# Designing a minibinder against cytidylate kinase

The target is cytidylate kinase from Thermoprotei.

Target sequence: MVVIAVSGQPGSGKTTIAREIARVLGLPLVSSGLLFREMAARMGMDFIEFHKYAETNPDIDKKVDSLAIERAKAGDVVLEGHLTAWIVRPYADVCIYLKASLETRARRVALRDGKSLQDALREVAEREELNRRRYLSIYGIDINDLSIFDLVLDTSHLSVNDAVRISLDYTCTSLSFKYSRKIC

Starting binder: MRIVFDYKKEEELKEIKKQLRKLLKEAYYKGDIEVILRDKDGKSIIFRYKGKNSEELIELLKK

This is the structural model for those sequences.
């Protein structure tokens, strides 16, 4: 049973890396967004209604985290999300953290979302600060403490292809040693 | 970059170093690198390189 968790800063490339690992290993990819939509369905709410509900009900974050844990316990999955690796660490074989400079992350977000660099810089910085405060307050997790990760990769000066190659090669090697057989 | 590998035997340690050299050569990573190789007792061998490319770390990993 293989469980991989990928976390990282907004605009660091975490979704791309998680998707490629999942593709190569033939595993499903479960993102935080997917789990949030699943929780909405379990509660009988449409996504917009649920999003508004969650804004005033902080227990929703913990319910979504329970879904991530359920999925990690079931095994054979790549999980991706900003806090996901911390949440599922006890069940994960490999935890990867992706980071990059604010400037690099903003450029990537601007290109991805078709917005100005100025707007992307504001968005990335504001989301990071809000998430840091919220995660520390609710969970006692300092997202600047990366000690739980098996790979921490700065992608500021890497192409997408190189970041994927490093992450995948590390993951395949680590899993092969853990399970005493060639994986990927 | 920070990389952690666990190993149980000297044979595994040698193979991890070989795979790590291959990984660093193929990607040609530039930036600070820390490699932590942990044995079964929790003791660590730590390689730290603050440099411009991975070539010096690759040589260090040859023993």
């Amino acid at each position: 049973m293989v469980v991989i968790a990928v976390s990282g800063q907004p605009g660091s490339g975490k979704t791309t890396i998680a998707r490629e690992i999942a593709r190569v290993l033939g595993l499903p990819l479960v993102s935080s967004g997917l789990l949030f939509r699943e929780m909405a369905a379990r509660m009988g709410m449409d996504f917009i209604e649920f999003h508004k509900y969650a804004e005033t009900n902080p227990d929703i974050d913990k319910k979504v985290d329970s879904l991530a844990i359920e999925r990690a316990k079931a095994g054979d999955v790549v999980l991706e999300g900003h806090l996901t690796a911390w949440i599922v660490r006890p069940y994960a074989d490999v935890c990867i953290y992706l980071k990059a400079s604010l400037e690099t992350r903003a450029r990537r977000v601007a290109l991805r979302d078709g917005k100005s660099l100025q707007d992307a810089l504001r968005e990335v910085a504001e989301r990071e600060e809000l998430n840091r405060r919220r995660y520390l307050s609710i969970y006692g997790i300092d997202i600047n403490d990366l000690s739980i990760f098996d790979l921490v990769l700065d992608t500021s000066h890497l192409s997408v292809n190189d970041a994927v190659r490093i992450s995948l090669d590390y993951t395949c090697t680590s899993l092969s040693f853990k399970y005493s057989r060639k994986i990927c | 970059m920070r990389i952690v590998f666990d190993y149980k035997k000297e044979e595994e340690l040698k193979e991890i170093k070989k795979q790590l050299r291959k990984l660093l050569k193929e990607a040609y990573y530039k930036g600070d690198i820390e490699v932590i190789l942990r044995d079964k007792d929790g003791k660590s061998i730590i390689f730290r390189y603050k440099g411009k490319n991975s070539e010096e770390l690759i040589e260090l990993l040859k023993k």

Every structure here is predicted, and every binding outcome is inferred from those models rather than measured.

## Step 1

Problem: What does Tyr28Asn, in a binder loop, do?

Solution: It is predicted to be highly advantageous. Neither side chain touches the target steadily. Binder Gln19 gains contact with target Phe177, while binder Ile3 and Leu23 lose target Leu151 and Ile166, respectively. These shifts do not explain the gain; asparagine may simply suit the loop's shape. This variant becomes the parent sequence.

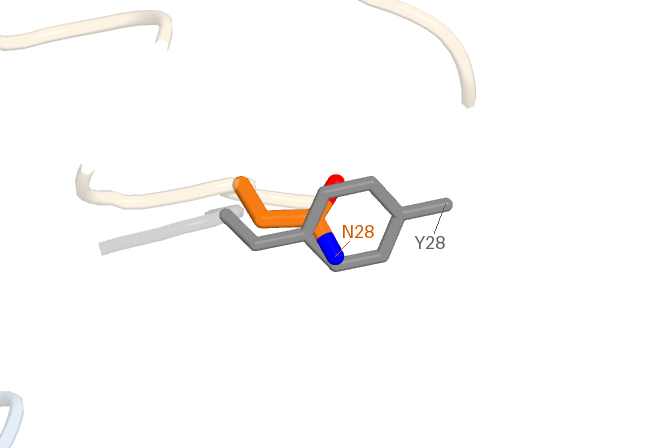
Tyr28Asn, with the old side chain gray and the new one orange; target residues, blue in close-ups, are too distant to appear. In every panel, a dashed line is a polar contact in that particular model; the description keeps to bonds found in a majority of the models.

## Step 2

Problem: How does Met1Arg fare at the start of the binder's first strand?

Solution: The variant is predicted to bind far worse. Methionine lies against target Leu151 and Leu153, whereas with arginine the binder cannot be placed reliably. A charge probably suits this hydrophobic patch poorly.

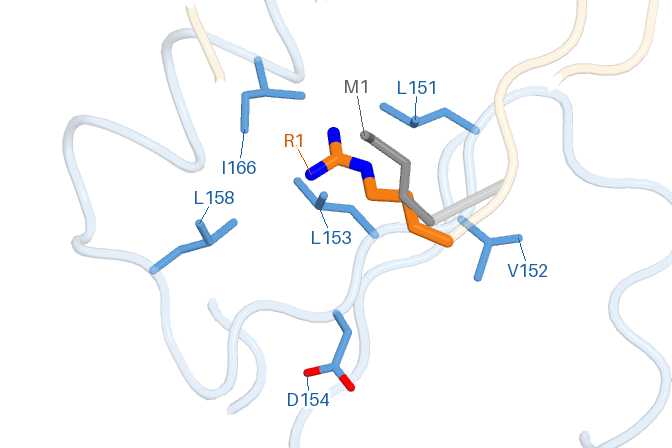
Met1Arg overlaid on the parent pose, near target Leu151, Leu153, Leu158 and Ile166.

## Step 3

Problem: What follows from Phe5Gln, further along that strand?

Solution: It is computed to be strongly unfavorable. The phenylalanine ring rests on Tyr170, Thr173 and Ser174 of a target helix. Glutamine makes no lasting contact and the binder docks differently, suggesting that nonpolar bulk here helps set the pose.

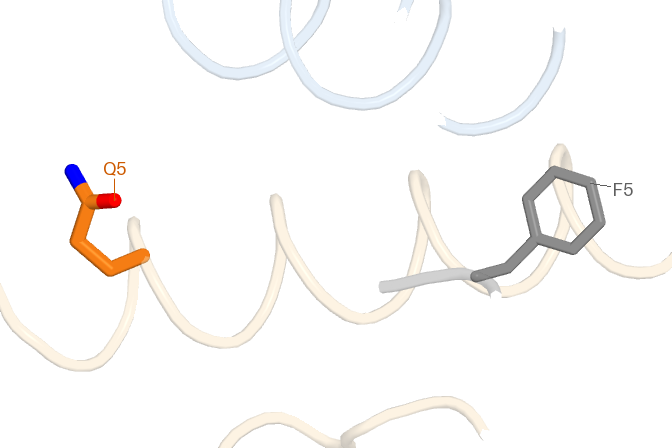
Phe5Gln, with the old binder overlaid on the new pose and no target residue near enough to draw.

## Step 4

Problem: What happens with Arg2Lys/Tyr29Lys, in the binder's first strand and loop?

Solution: The pair is predicted to be severely damaging. Binder Arg2 hydrogen-bonds to the backbone of target Leu146 and Phe149 and pairs with target Val152, while binder Tyr29 covers target Leu153 and Leu158. With both lysines, the docking becomes uncertain. This step alone cannot divide the blame.

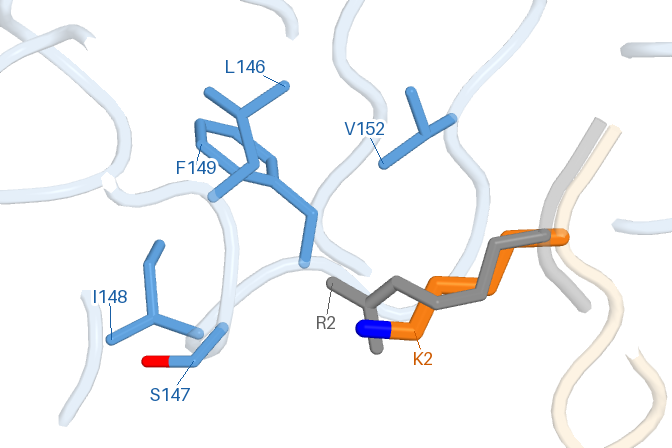
Arg2Lys overlaid on the parent pose, beside target Leu146, Phe149 and Val152.

## Step 5

Problem: How does the binder's first helix respond to Ala27Glu?

Solution: This replacement is expected to reduce affinity sharply. Alanine fits against target Ile166, and glutamate leaves no dependable binding mode. The larger, charged group plausibly crowds that spot, and nearby target Asp162 and Asp169 may repel it.

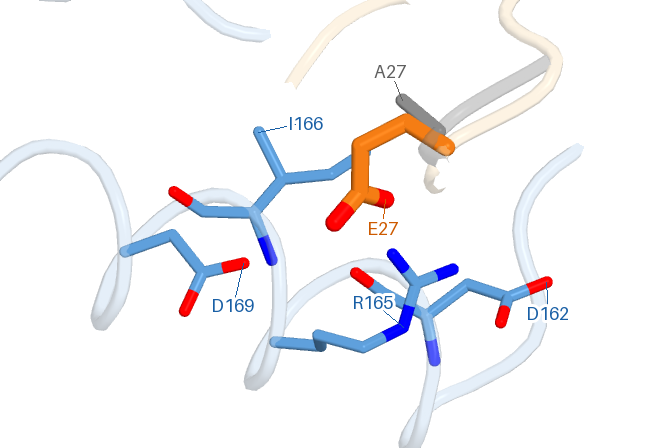
Ala27Glu overlaid on the parent pose, with target Asp162, Arg165, Ile166 and Asp169.

## Step 6

Problem: What about Glu15Ile, earlier in the same helix?

Solution: It is predicted to be strongly deleterious. Both side chains touch target Phe177, but binder Met1, Gln19 and Tyr29 lose target Leu151, Phe177 and Leu153, respectively. Although isoleucine is more hydrophobic, its branched shape may shift the helix and loosen packing elsewhere.

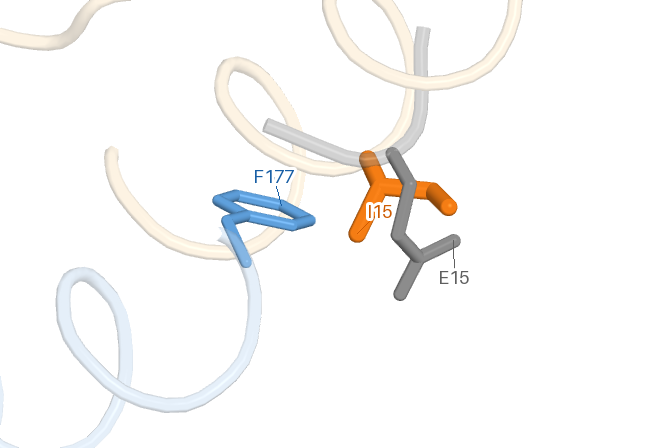
Glu15Ile beside target Phe177.

## Step 7

Problem: Where does Glu12Gln/Glu26Tyr, removing two acids from that helix, lead?

Solution: Much worse binding is predicted. Binder position 12 only grazes target Phe177 either way. Binder Glu26 makes a backbone hydrogen bond with target Arg165 and sits near the like-charged target Asp169; tyrosine instead packs against both. Despite removing that repulsion, the variant loses the same contacts as in step 6. Neither replacement can be singled out.

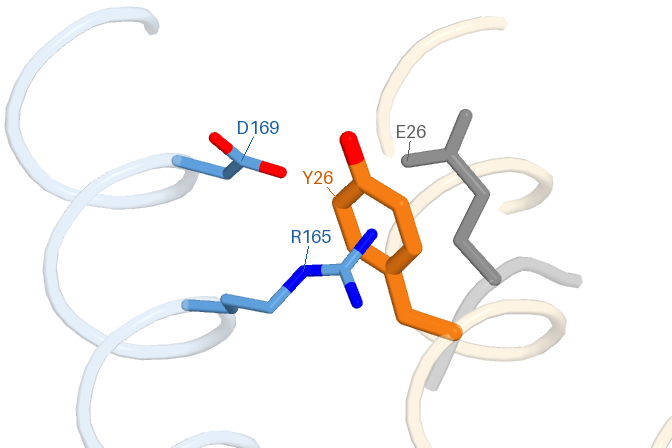
Glu26Tyr with target Arg165 and Asp169.

## Step 8

Problem: What does the loop replacement Tyr29Lys do alone?

Solution: It is computed to be very unfavorable. Without the ring that lies on target Leu153 and Leu158, no trustworthy pose emerges, presumably because lysine covers these leucines poorly. This replacement could account for step 4 by itself, leaving the effect of Arg2Lys unknown.

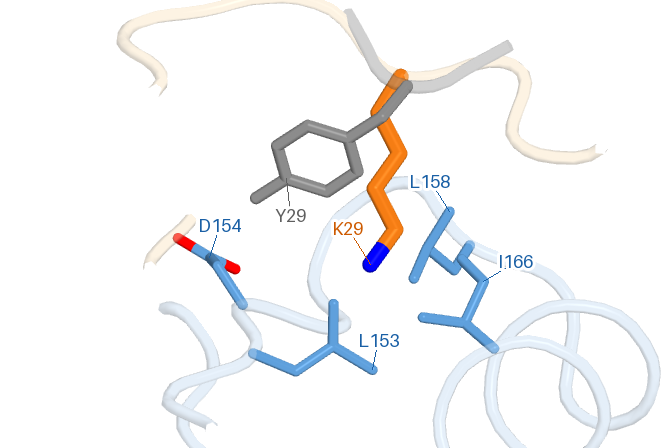
Tyr29Lys overlaid on the parent pose, near target Leu153, Asp154 and Leu158.

## Step 9

Problem: How does Arg2Tyr, in the first strand, compare with the parent sequence?

Solution: It is predicted to bind worse. Tyrosine keeps the backbone pairing and packing with target Val152, but loses arginine's hydrogen bonds to the backbone of target Leu146 and Phe149. Arginine's long reach and multiple donors likely suit this target loop, though packing also shifts at binder Met1, Ile3 and Gln19.

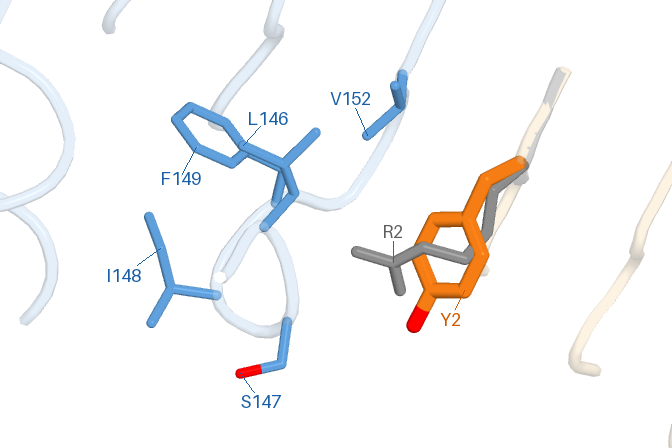
Arg2Tyr with target Leu146, Phe149 and Val152.

## Step 10

Problem: What comes of Phe5Leu/Glu26Asp, which shrinks side chains in the strand and helix?

Solution: The pair is predicted to be neutral, and the parent sequence stays. Leucine holds target Tyr170 and Ser174 but not Thr173. Aspartate remains near target Asp169, without the backbone bond to target Arg165. Set against step 3, this suggests that binder position 5 needs hydrophobic character more than a ring.

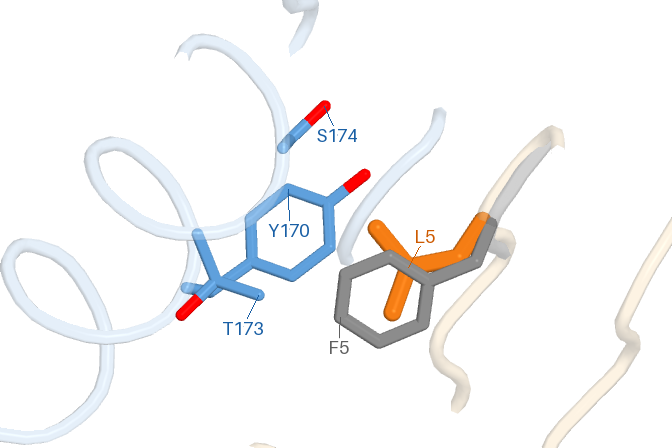
Phe5Leu with target Tyr170, Thr173 and Ser174.

## Step 11

Problem: And Phe5Tyr/Glu15Gly, again in the strand and helix?

Solution: Predicted binding is about unchanged, and neither replacement is kept. Tyrosine retains target Tyr170 and Thr173, while glycine only brushes target Phe177. Binder Ile3 regains target Leu151, and binder Asp6 nears the like-charged target Asp150. Unless the effects offset each other, the binder's Glu15 side chain seems dispensable, so step 6 may reflect a problem with isoleucine itself.

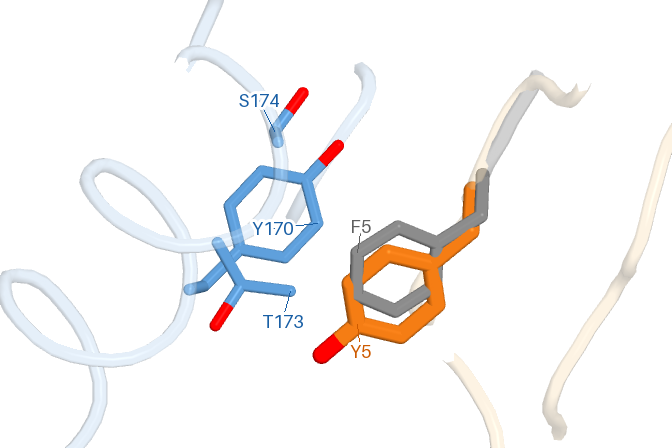
Phe5Tyr with target Tyr170, Thr173 and Ser174.

## Step 12

Problem: What results from Gln19Glu/Phe47Tyr, in the binder's first helix and third strand?

Solution: The pair is expected to enhance affinity. Glutamate lies against target Thr173 and Phe177 as glutamine does, and binder position 47 has no persistent target contact in either form. Elsewhere, binder Tyr29 gains a hydrogen bond to the backbone of target Asp154, which may contribute. Neither replacement can take sole credit, and both enter the parent sequence.

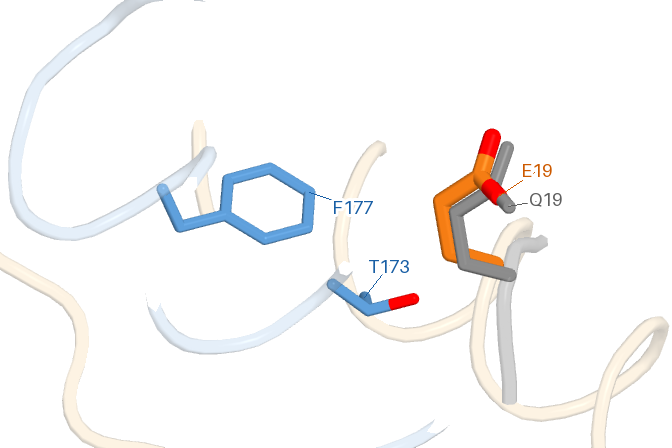
Gln19Glu with target Thr173 and Phe177.

## Step 13

Problem: What does the charge reversal Glu11Lys do in the first helix?

Solution: It is predicted to be tolerated, with no real gain, and is not carried forward. Neither residue engages the target consistently, which probably explains why the charge matters little.

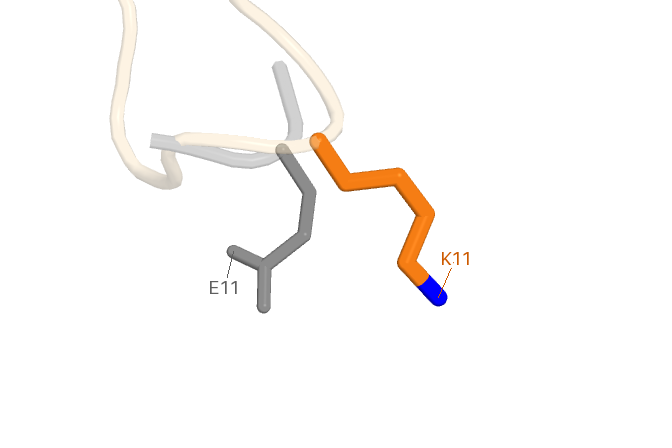
Glu11Lys, with no target residue close enough to show.

## Step 14

Problem: How does Ile16Met fare in that helix?

Solution: The computed effect is neutral, so the parent sequence stands. Both hydrophobic side chains meet target Phe177 and appear to serve equally. A new hydrogen bond from binder Lys8 to target Ser180 brings no evident benefit.

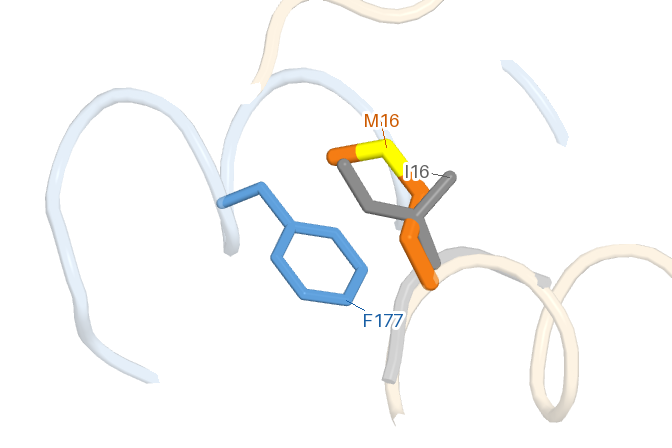
Ile16Met beside target Phe177.

## Step 15

Problem: What happens with Glu11Lys/Ala27Val, at opposite ends of the helix?

Solution: The combination is predicted to be deleterious and is dropped. Binder Lys11 still makes no stable contact, while valine reaches target Asp162 as well as Ile166. Binder Leu23 trades target Tyr170 for Arg165 and Ile166, binder Glu19 leaves target Phe177, and binder Tyr29 loses its bond to target Asp154. Since Glu11Lys alone is neutral, valine is the likely cause, its bulk perhaps displacing the helix.

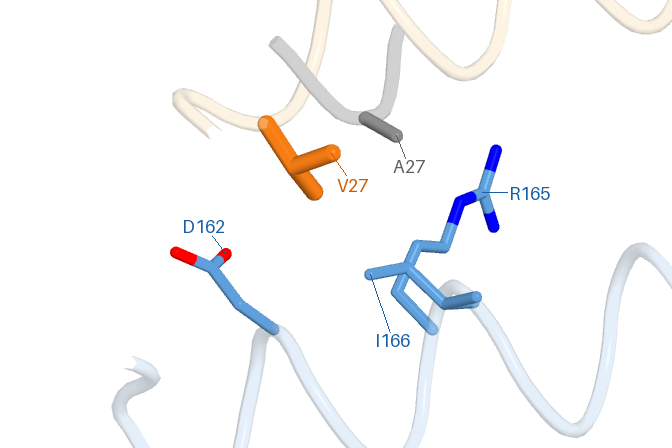
Ala27Val with target Asp162, Arg165 and Ile166.

## What this target wants

The best design carries Tyr28Asn/Gln19Glu/Phe47Tyr and is predicted to bind far better than the starting binder.

Final sequence: MRIVFDYKKEEELKEIKKELRKLLKEANYKGDIEVILRDKDGKSIIYRYKGKNSEELIELLKK

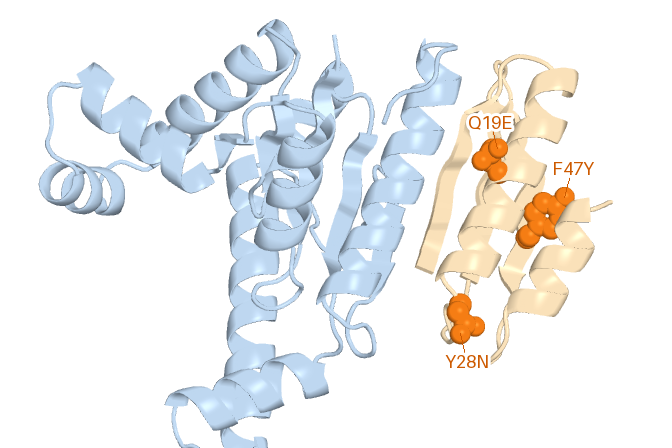
The final complex, with the target pale blue, the binder pale orange and the side chains that differ from the start as orange spheres.

The predictions favor a binder strand whose Arg2 and Val4 pair, backbone to backbone, with target Val152 and Asp150, the arginine also bonding to the neighboring target loop. They favor nonpolar or aromatic cover for the target's leucines, supplied by binder Met1 and Tyr29, and a hydrophobic residue at binder position 5 against target Tyr170. Phenylalanine serves there, as apparently do leucine and tyrosine.

Along the binder helix, the models prefer a small alanine at position 27 against target Ile166 and accept isoleucine or methionine at position 16 against target Phe177. They also favor binder Asn28, and Glu19 together with Tyr47, so positions without direct contact deserve attention.

They disfavor the charged replacements tried at binder positions 1, 27 and 29, along with tyrosine at 2, glutamine at 5, isoleucine at 15, the Glu12Gln/Glu26Tyr pair and probably valine at 27. Added hydrophobic bulk on the helix appears to be a poor trade when it disturbs packing across the rest of the interface.